Target, a putative pterin-4-alpha-carbinolamine dehydratase from Polynucleobacter: MQPLITNTQRDHLSVDCPDWKLMSSRDALQKTFVFKNFQEAFSCMSEIAVIAEELNHHPEWFNVWNRLDITLSTHDSDGLTLKDIQLAKAIDRICLKKLLEA

Starting binder, a 123-residue nanobody: QVQLVETGGGLVQAGGSLRLSCVASGGTSSYNLAGWFRQAPGKERDFVAGISESGTLIYYQDSVKGRFTISRDNAKNTVYLQMNSLKPEDTAVYYCKAASSTLSKSIPEYHVWGRGTLVTVSS

A model of the two together, with the target as the first chain:
Amino acid sequence: MQPLITNTQRDHLSVDCPDWKLMSSRDALQKTFVFKNFQEAFSCMSEIAVIAEELNHHPEWFNVWNRLDITLSTHDSDGLTLKDIQLAKAIDRICLKKLLEA
Amino acid sequence: QVQLVETGGGLVQAGGSLRLSCVASGGTSSYNLAGWFRQAPGKERDFVAGISESGTLIYYQDSVKGRFTISRDNAKNTVYLQMNSLKPEDTAVYYCKAASSTLSKSIPEYHVWGRGTLVTVSS
Repeated sequence: MQPLITNTQRDHLSVDCPDWKLMSSRDALQKTFVFKNFQEAFSCMSEIAVIAEELNHHPEWFNVWNRLDITLSTHDSDGLTLKDIQLAKAIDRICLKKLLEA
Repeated sequence: QVQLVETGGGLVQAGGSLRLSCVASGGTSSYNLAGWFRQAPGKERDFVAGISESGTLIYYQDSVKGRFTISRDNAKNTVYLQMNSLKPEDTAVYYCKAASSTLSKSIPEYHVWGRGTLVTVSS
């Protein structure tokens, strides 16, 4: 079971995970991305899937057309762990590339 | 309307260095993502490097990691590409791109390309 992030790590989320929002209803981070079209959103999801498998840590996500909502939390720990931060950073880098390529 | 102008291209020997600059004018870019692309003769335009508006997120194409550095100076509306250890395969027209991320904002989505600057690396 992964340990929850510390209060110090929580205080640094705005730097480590820019524009990811803490949810009010659960200990999770959420961010929404908008792409040019469905193909670009799905392509980004496909690249995220590869990294998620490598990290053995997977997002909760919702996609409709060009919109992708991603929620990160560690279910076994019932909250945020460093795996969530690691995945958030990887997602941000992948999506930066995809948004610029669109 | 935002306009992008690249400078710093030229002819350089293999192993040499160049610094490209991309100056933005004519607009406000609070949420501008920026990047460099390149197009070698007979090839499609390829992504090289990207940087978020704040500079906290950076991505490099694998072939340039460790040799190229992207940076930005928002006070000057300028994005840079420092290219070191240049190889003949880096020969291309280099294009600057700015794009908005509009999801949680009222700013319209846009994508803007520069006119390009030629980099020739001789062996």

The site on the target combines helical residues V15, D92, R93, L96, K97 and L99 to E101, strand residues T32 and V34, and loop residues P18, F35, K36 and A102. Numbering runs sequentially along each chain, without an antibody scheme. Every structure and every effect on binding here is computed, and none is measured.

At the start, binder L33 in CDR1 rests on target L96, L99 and L100, while framework F37 and F47 cover target L100 and E101. In CDR2, L57 meets target D92 and Y59 meets target K97. In CDR3, the binder's own K97 hydrogen-bonds to the target backbone at L100 and A102, L103 lies against target F33 and V34, and H111 touches target A102. Each trial is built on the best design so far, the template, and compared with it.

Let's talk about trial 1, T56S+S100P+T102R+E109I. It is predicted to help binding. In CDR3, T102 has no lasting partner, whereas the long, positive R102 forms a salt bridge with target D19. In CDR2, S56 settles against target P18, which T56 only grazes. P100 stays off the target, I109 gives up a faint contact with target K36, and binder A99 now meets target L100. The salt bridge may contribute, but no substitution is isolated here. All four enter the template.

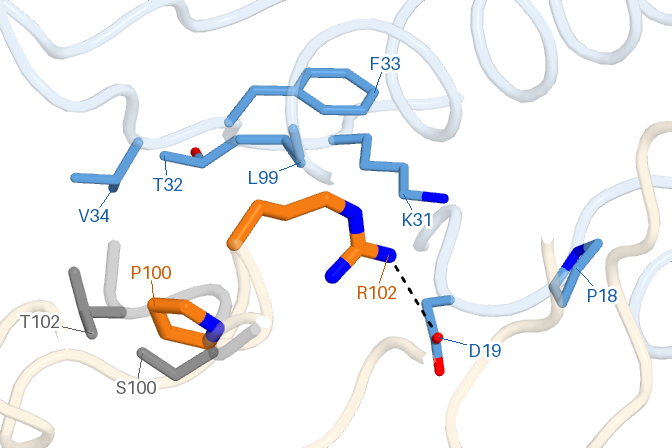
T102R and S100P near target D19, T32 and V34, with the old binder laid onto the new pose, old side chains in gray, new ones in orange and target residues in blue. Dashes in these pictures mark polar contacts in a single prediction; only those that persist from model to model count as bonds in the text.

Once A34N+L57R+I58F+Y59E is introduced in trial 2, the predicted interaction weakens sharply. The variant cannot be placed reliably, so its contacts are unknown. In the template, CDR2 residue L57 lies on target D92 and L96, and Y59 on target R93 and K97, while A34 and I58 hardly reach the target. Trading those two contacting side chains for charged ones may spoil the fit, even with opposite charges nearby.

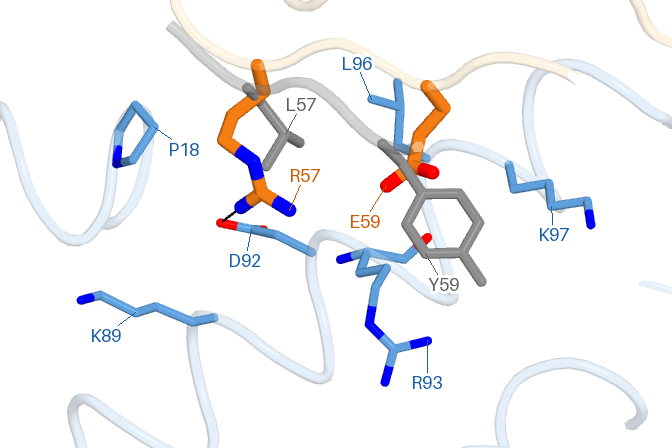
L57R and Y59E beside target D92, R93, L96 and K97.

According to the structural model, A34Y in trial 3 decreases binding. This CDR1 position only brushes target L100 as either alanine or tyrosine. Binder F47 gains contact with target E101, and binder A99 loses target L100. The ring adds no direct grip and may disturb its neighbours.

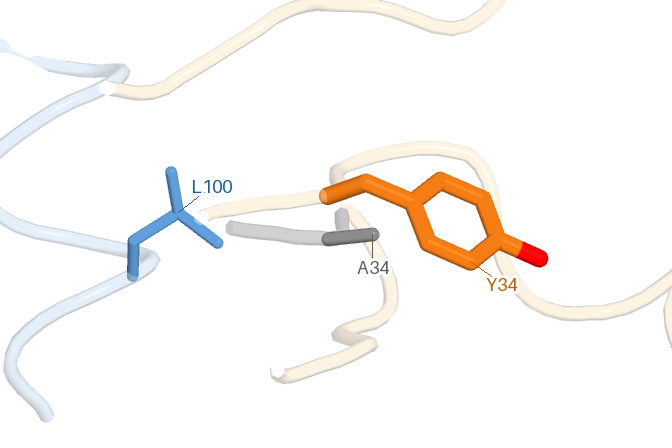
A34Y with target L100.

Carrying I51E in trial 4, the binder is expected to attach less firmly. I51 in CDR2 skims target L96 and L100, and glutamate skims only L96. So small a change in contacts explains little. This position usually faces the nanobody's core, where a charge could unsettle CDR2.

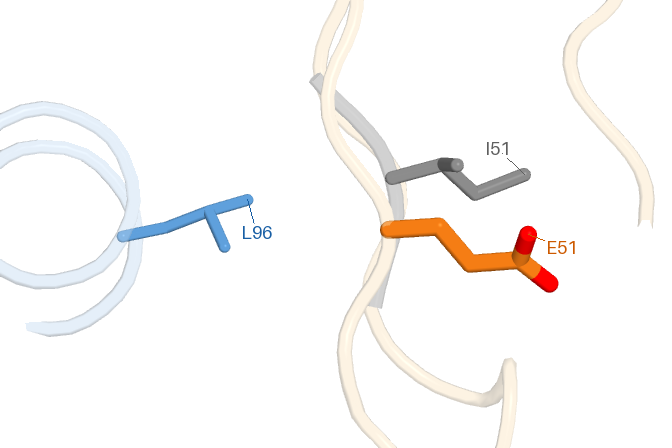
I51E with target L96.

With L57T in place in trial 5, the binder appears in the model to outbind the template. Threonine keeps leucine's contacts with target D92 and L96 and adds R93, while binder F47 picks up target E101. A short side chain with both a methyl and a hydroxyl plausibly suits this border between charged and hydrophobic surface. T57 joins the template.

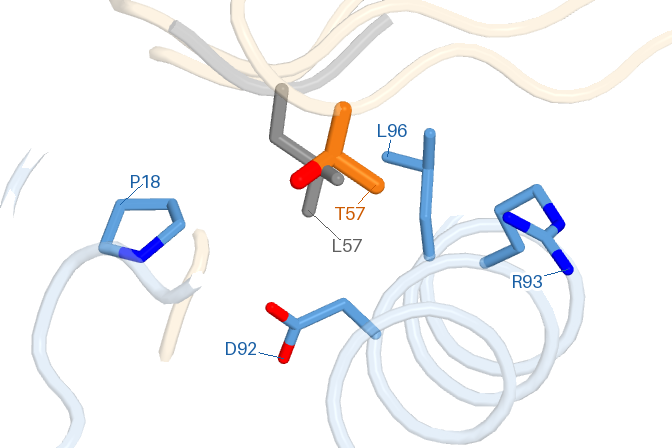
L57T beside target D92, R93 and L96.

Let's talk about trial 6, S101Y. It hurts predicted binding. S101 in CDR3 lightly touches target V34 and L99, whereas tyrosine finds no lasting partner. The ring may not fit where serine sits, though the contacts give no firm cause.

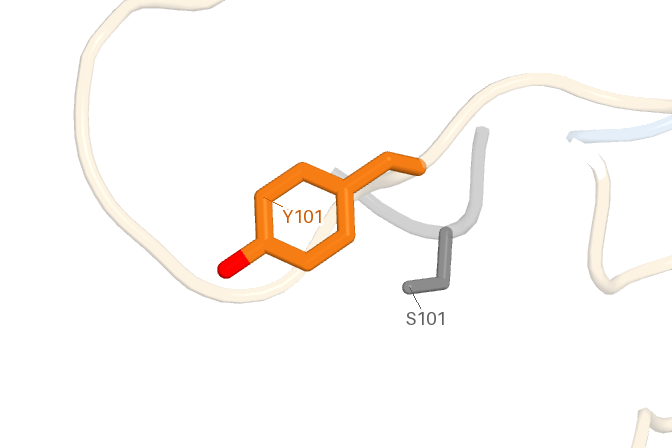
S101Y, with no target residue close enough to be drawn.

Once G35R is introduced in trial 7, the modelled interaction becomes much weaker. G35 in CDR1 sits just within reach of target L100, and the arginine variant has no dependable placement. Glycine probably leaves room for that leucine, and a long, charged side chain would crowd it.

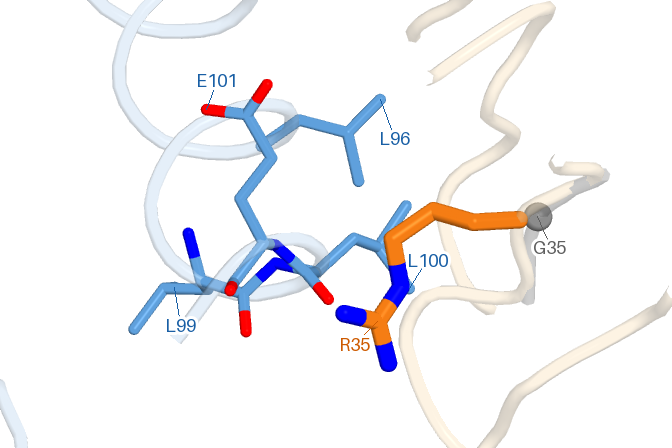
G35R near target L96, L99, L100 and E101, with the variant laid onto the earlier design's pose.

According to the structural model, L33W+G50F+S56T+S101Y in trial 8 greatly decreases binding. How this variant would sit is uncertain. In the template, L33 fits against target L96, L99 and L100, and G50 in CDR2 lies at the edge of target L96 and L100. Two large rings could overfill that space. However, S101Y is already unfavorable alone, and S56T alters the contact with target P18, so the loss has no single assignable cause.

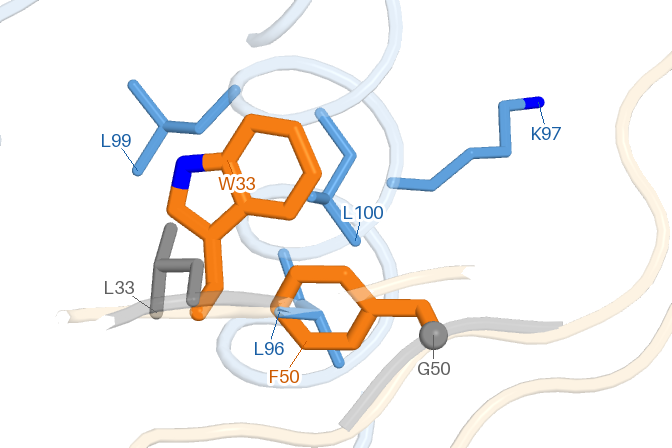
L33W and G50F near target L96, L99 and L100, with the variant laid onto the earlier design's pose.

Carrying H111G in trial 9, the binder is predicted to attach about as firmly as before. H111 rests against target A102 and hydrogen-bonds to its backbone. Glycine does neither, while binder I109 gains target K36. Either the new contact compensates, or a hold on the target's last residue is worth little. The template keeps H111.

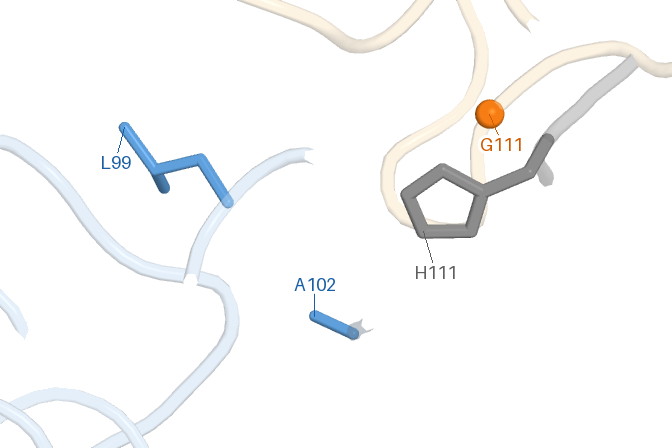
H111G near target L99 and A102.

With G50A in place in trial 10, the binder appears in the model to underperform the template. Alanine presses on target L96 and L100, which glycine only skims, but binder F47 loses target L100 and E101. Even one methyl seems to act as a wedge, gaining a local contact at the expense of the neighbouring ring's.

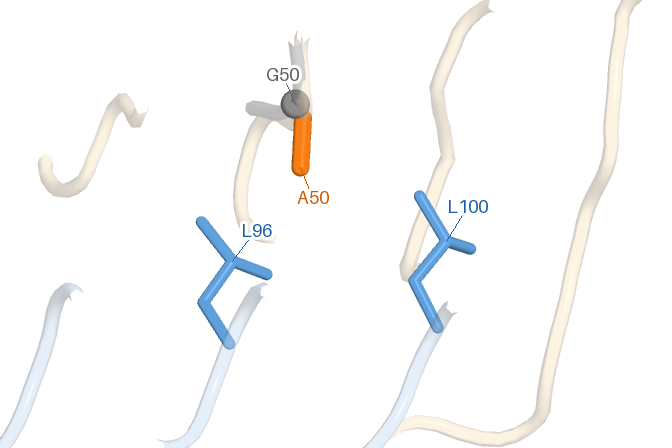
G50A with target L96 and L100.

Let's talk about trial 11, A34R. It leaves predicted binding about the same. Arginine, like alanine, only brushes target L100, and binder K97 stops resting against that leucine. Size alone therefore cannot explain the earlier tyrosine result, and a flexible chain may be easier to accommodate than a rigid ring. The template keeps A34.

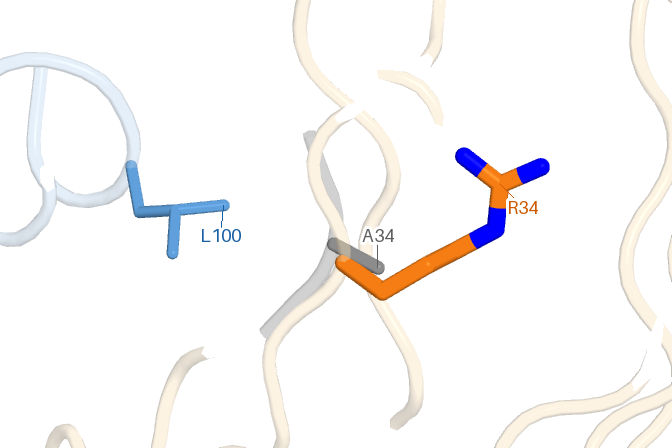
A34R with target L100.

Once S56T is introduced in trial 12, the computed interaction persists essentially unaltered. Restoring the original threonine loosens the contact with target P18, apparently at little cost. This suggests that the gain in trial 1 comes mainly from the CDR3 substitutions, although the background now includes T57. S56 stays.

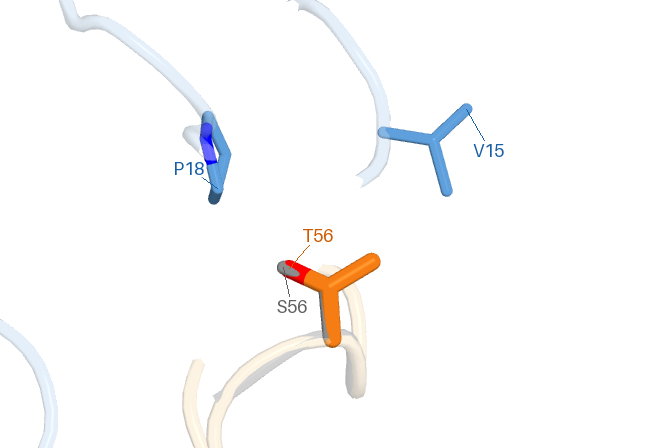
S56T near target V15 and P18.

According to the structural model, G35L+T57M+Y59D+S101Y in trial 13 decreases binding severely. No trustworthy arrangement emerges. The set puts bulk at position 35 beside target L100, replaces the threonine on target D92, R93 and L96, removes the ring lying on target R93 and K97, and repeats S101Y. Any of these could contribute. Both variants with an acid at 59 fare poorly, but neither tests it alone.

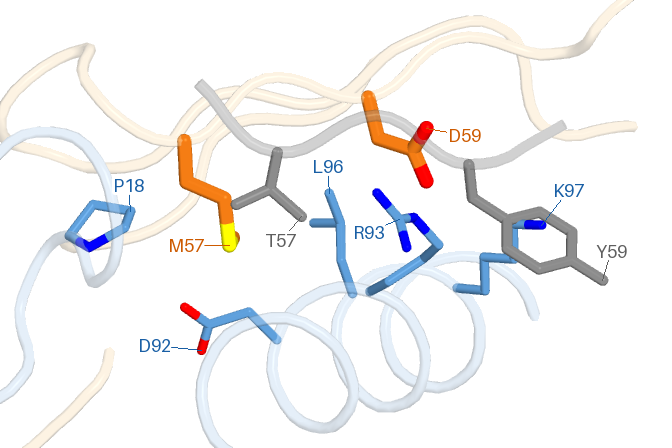
T57M and Y59D beside target D92, R93, L96 and K97.

Carrying A99S in trial 14, the binder is expected to attach with roughly equal firmness. In the current template, A99 in CDR3 only grazes target L99 and L100, and serine sits closer against L100. A hydroxyl has little to offer a leucine, which may be why the closer contact brings no benefit. A99 stays.

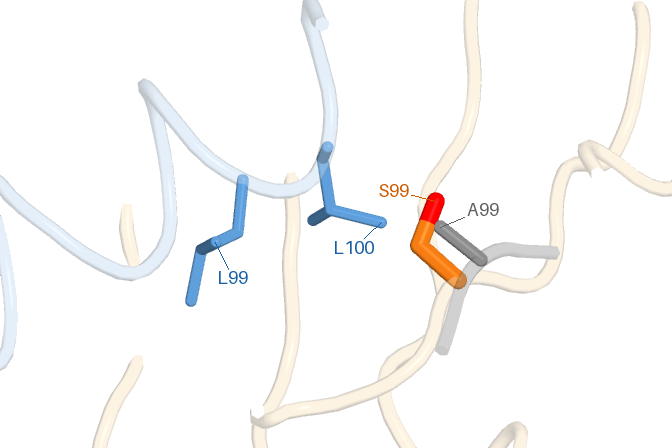
A99S with target L99 and L100.

With L103Y in place in trial 15, the binder appears in the model to outbind the template. By this stage L103 rests only on target K36. Tyrosine spreads across target V34, F35 and K36, and its backbone hydrogen-bonds to the backbone of V34. Neighbouring binder R102 also settles against target T32. The broad ring probably helps seat CDR3 along the edge of the target's strand, where the main chains can pair. Y103 joins the template.

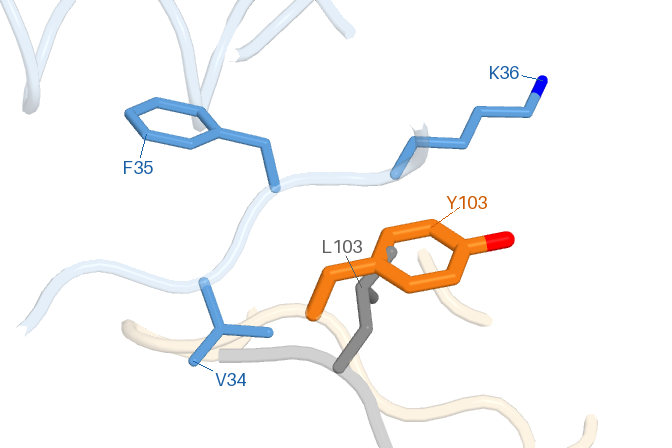
L103Y beside target V34, F35 and K36.

Let's talk about trial 16, L33A+S52G+Y59F+Y110E. It is predicted to hurt binding badly. A33 keeps target L100 but no longer reaches L96 or L99. F59, lacking the hydroxyl, keeps target K97 and loses R93. Position 52 still skims target L96, and position 110 stays off the target. Elsewhere, binder S56 rests on target P18, but binder E53 comes close to the like-charged target D19, binder F37 leaves target E101, and binder R102 loses both its contact and its backbone hydrogen bond with target T32. Reduced cover of the leucines is a plausible cause, though not an isolated one.

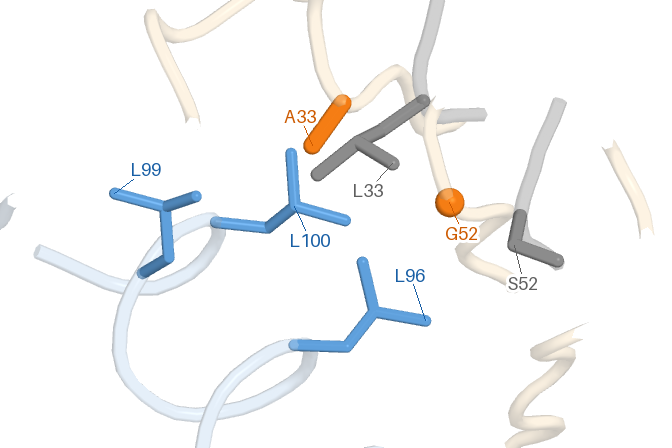
L33A and S52G near target L96, L99 and L100.

The best design comes from trial 15 and carries T56S+L57T+S100P+T102R+L103Y+E109I. Its predicted binding is far better than that of the starting binder, and its interface is modelled with confidence.

Final binder: QVQLVETGGGLVQAGGSLRLSCVASGGTSSYNLAGWFRQAPGKERDFVAGISESGSTIYYQDSVKGRFTISRDNAKNTVYLQMNSLKPEDTAVYYCKAAPSRYSKSIPIYHVWGRGTLVTVSS

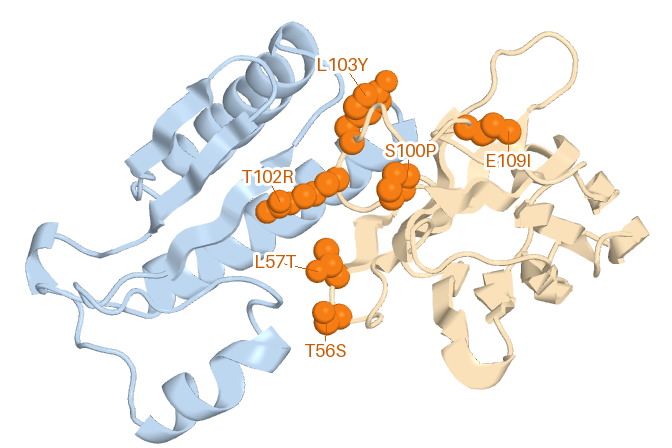
The whole final complex, with the target in pale blue, the binder in pale orange and the side chains that differ from the start as orange spheres.

The predictions favor a binder that covers target L96, L99 and L100 without crowding them. That means a medium hydrophobic side chain such as leucine at binder 33, aromatic rings at 37 and 47 toward target E101, and glycine at 35 and 50 to leave room. Binder K97 holds the backbone of target L100. Along target D92, R93 and K97, the favored pairing is a short, polar threonine at 57 with tyrosine at 59. At the target's strand, it is arginine at 102, hydrogen-bonded to the backbone of T32 in the final model, with tyrosine at 103 lying across V34 to K36.

The predictions argue against added bulk at binder 35 or 50, tyrosine at 34 or 101, and glutamate at 51. Resizing L33 and placing an acid at 59 are suspect, though seen only in combinations. Positions 56, 99 and 111 tolerate the single substitutions tried, so a contact gained or lost there need not change predicted binding.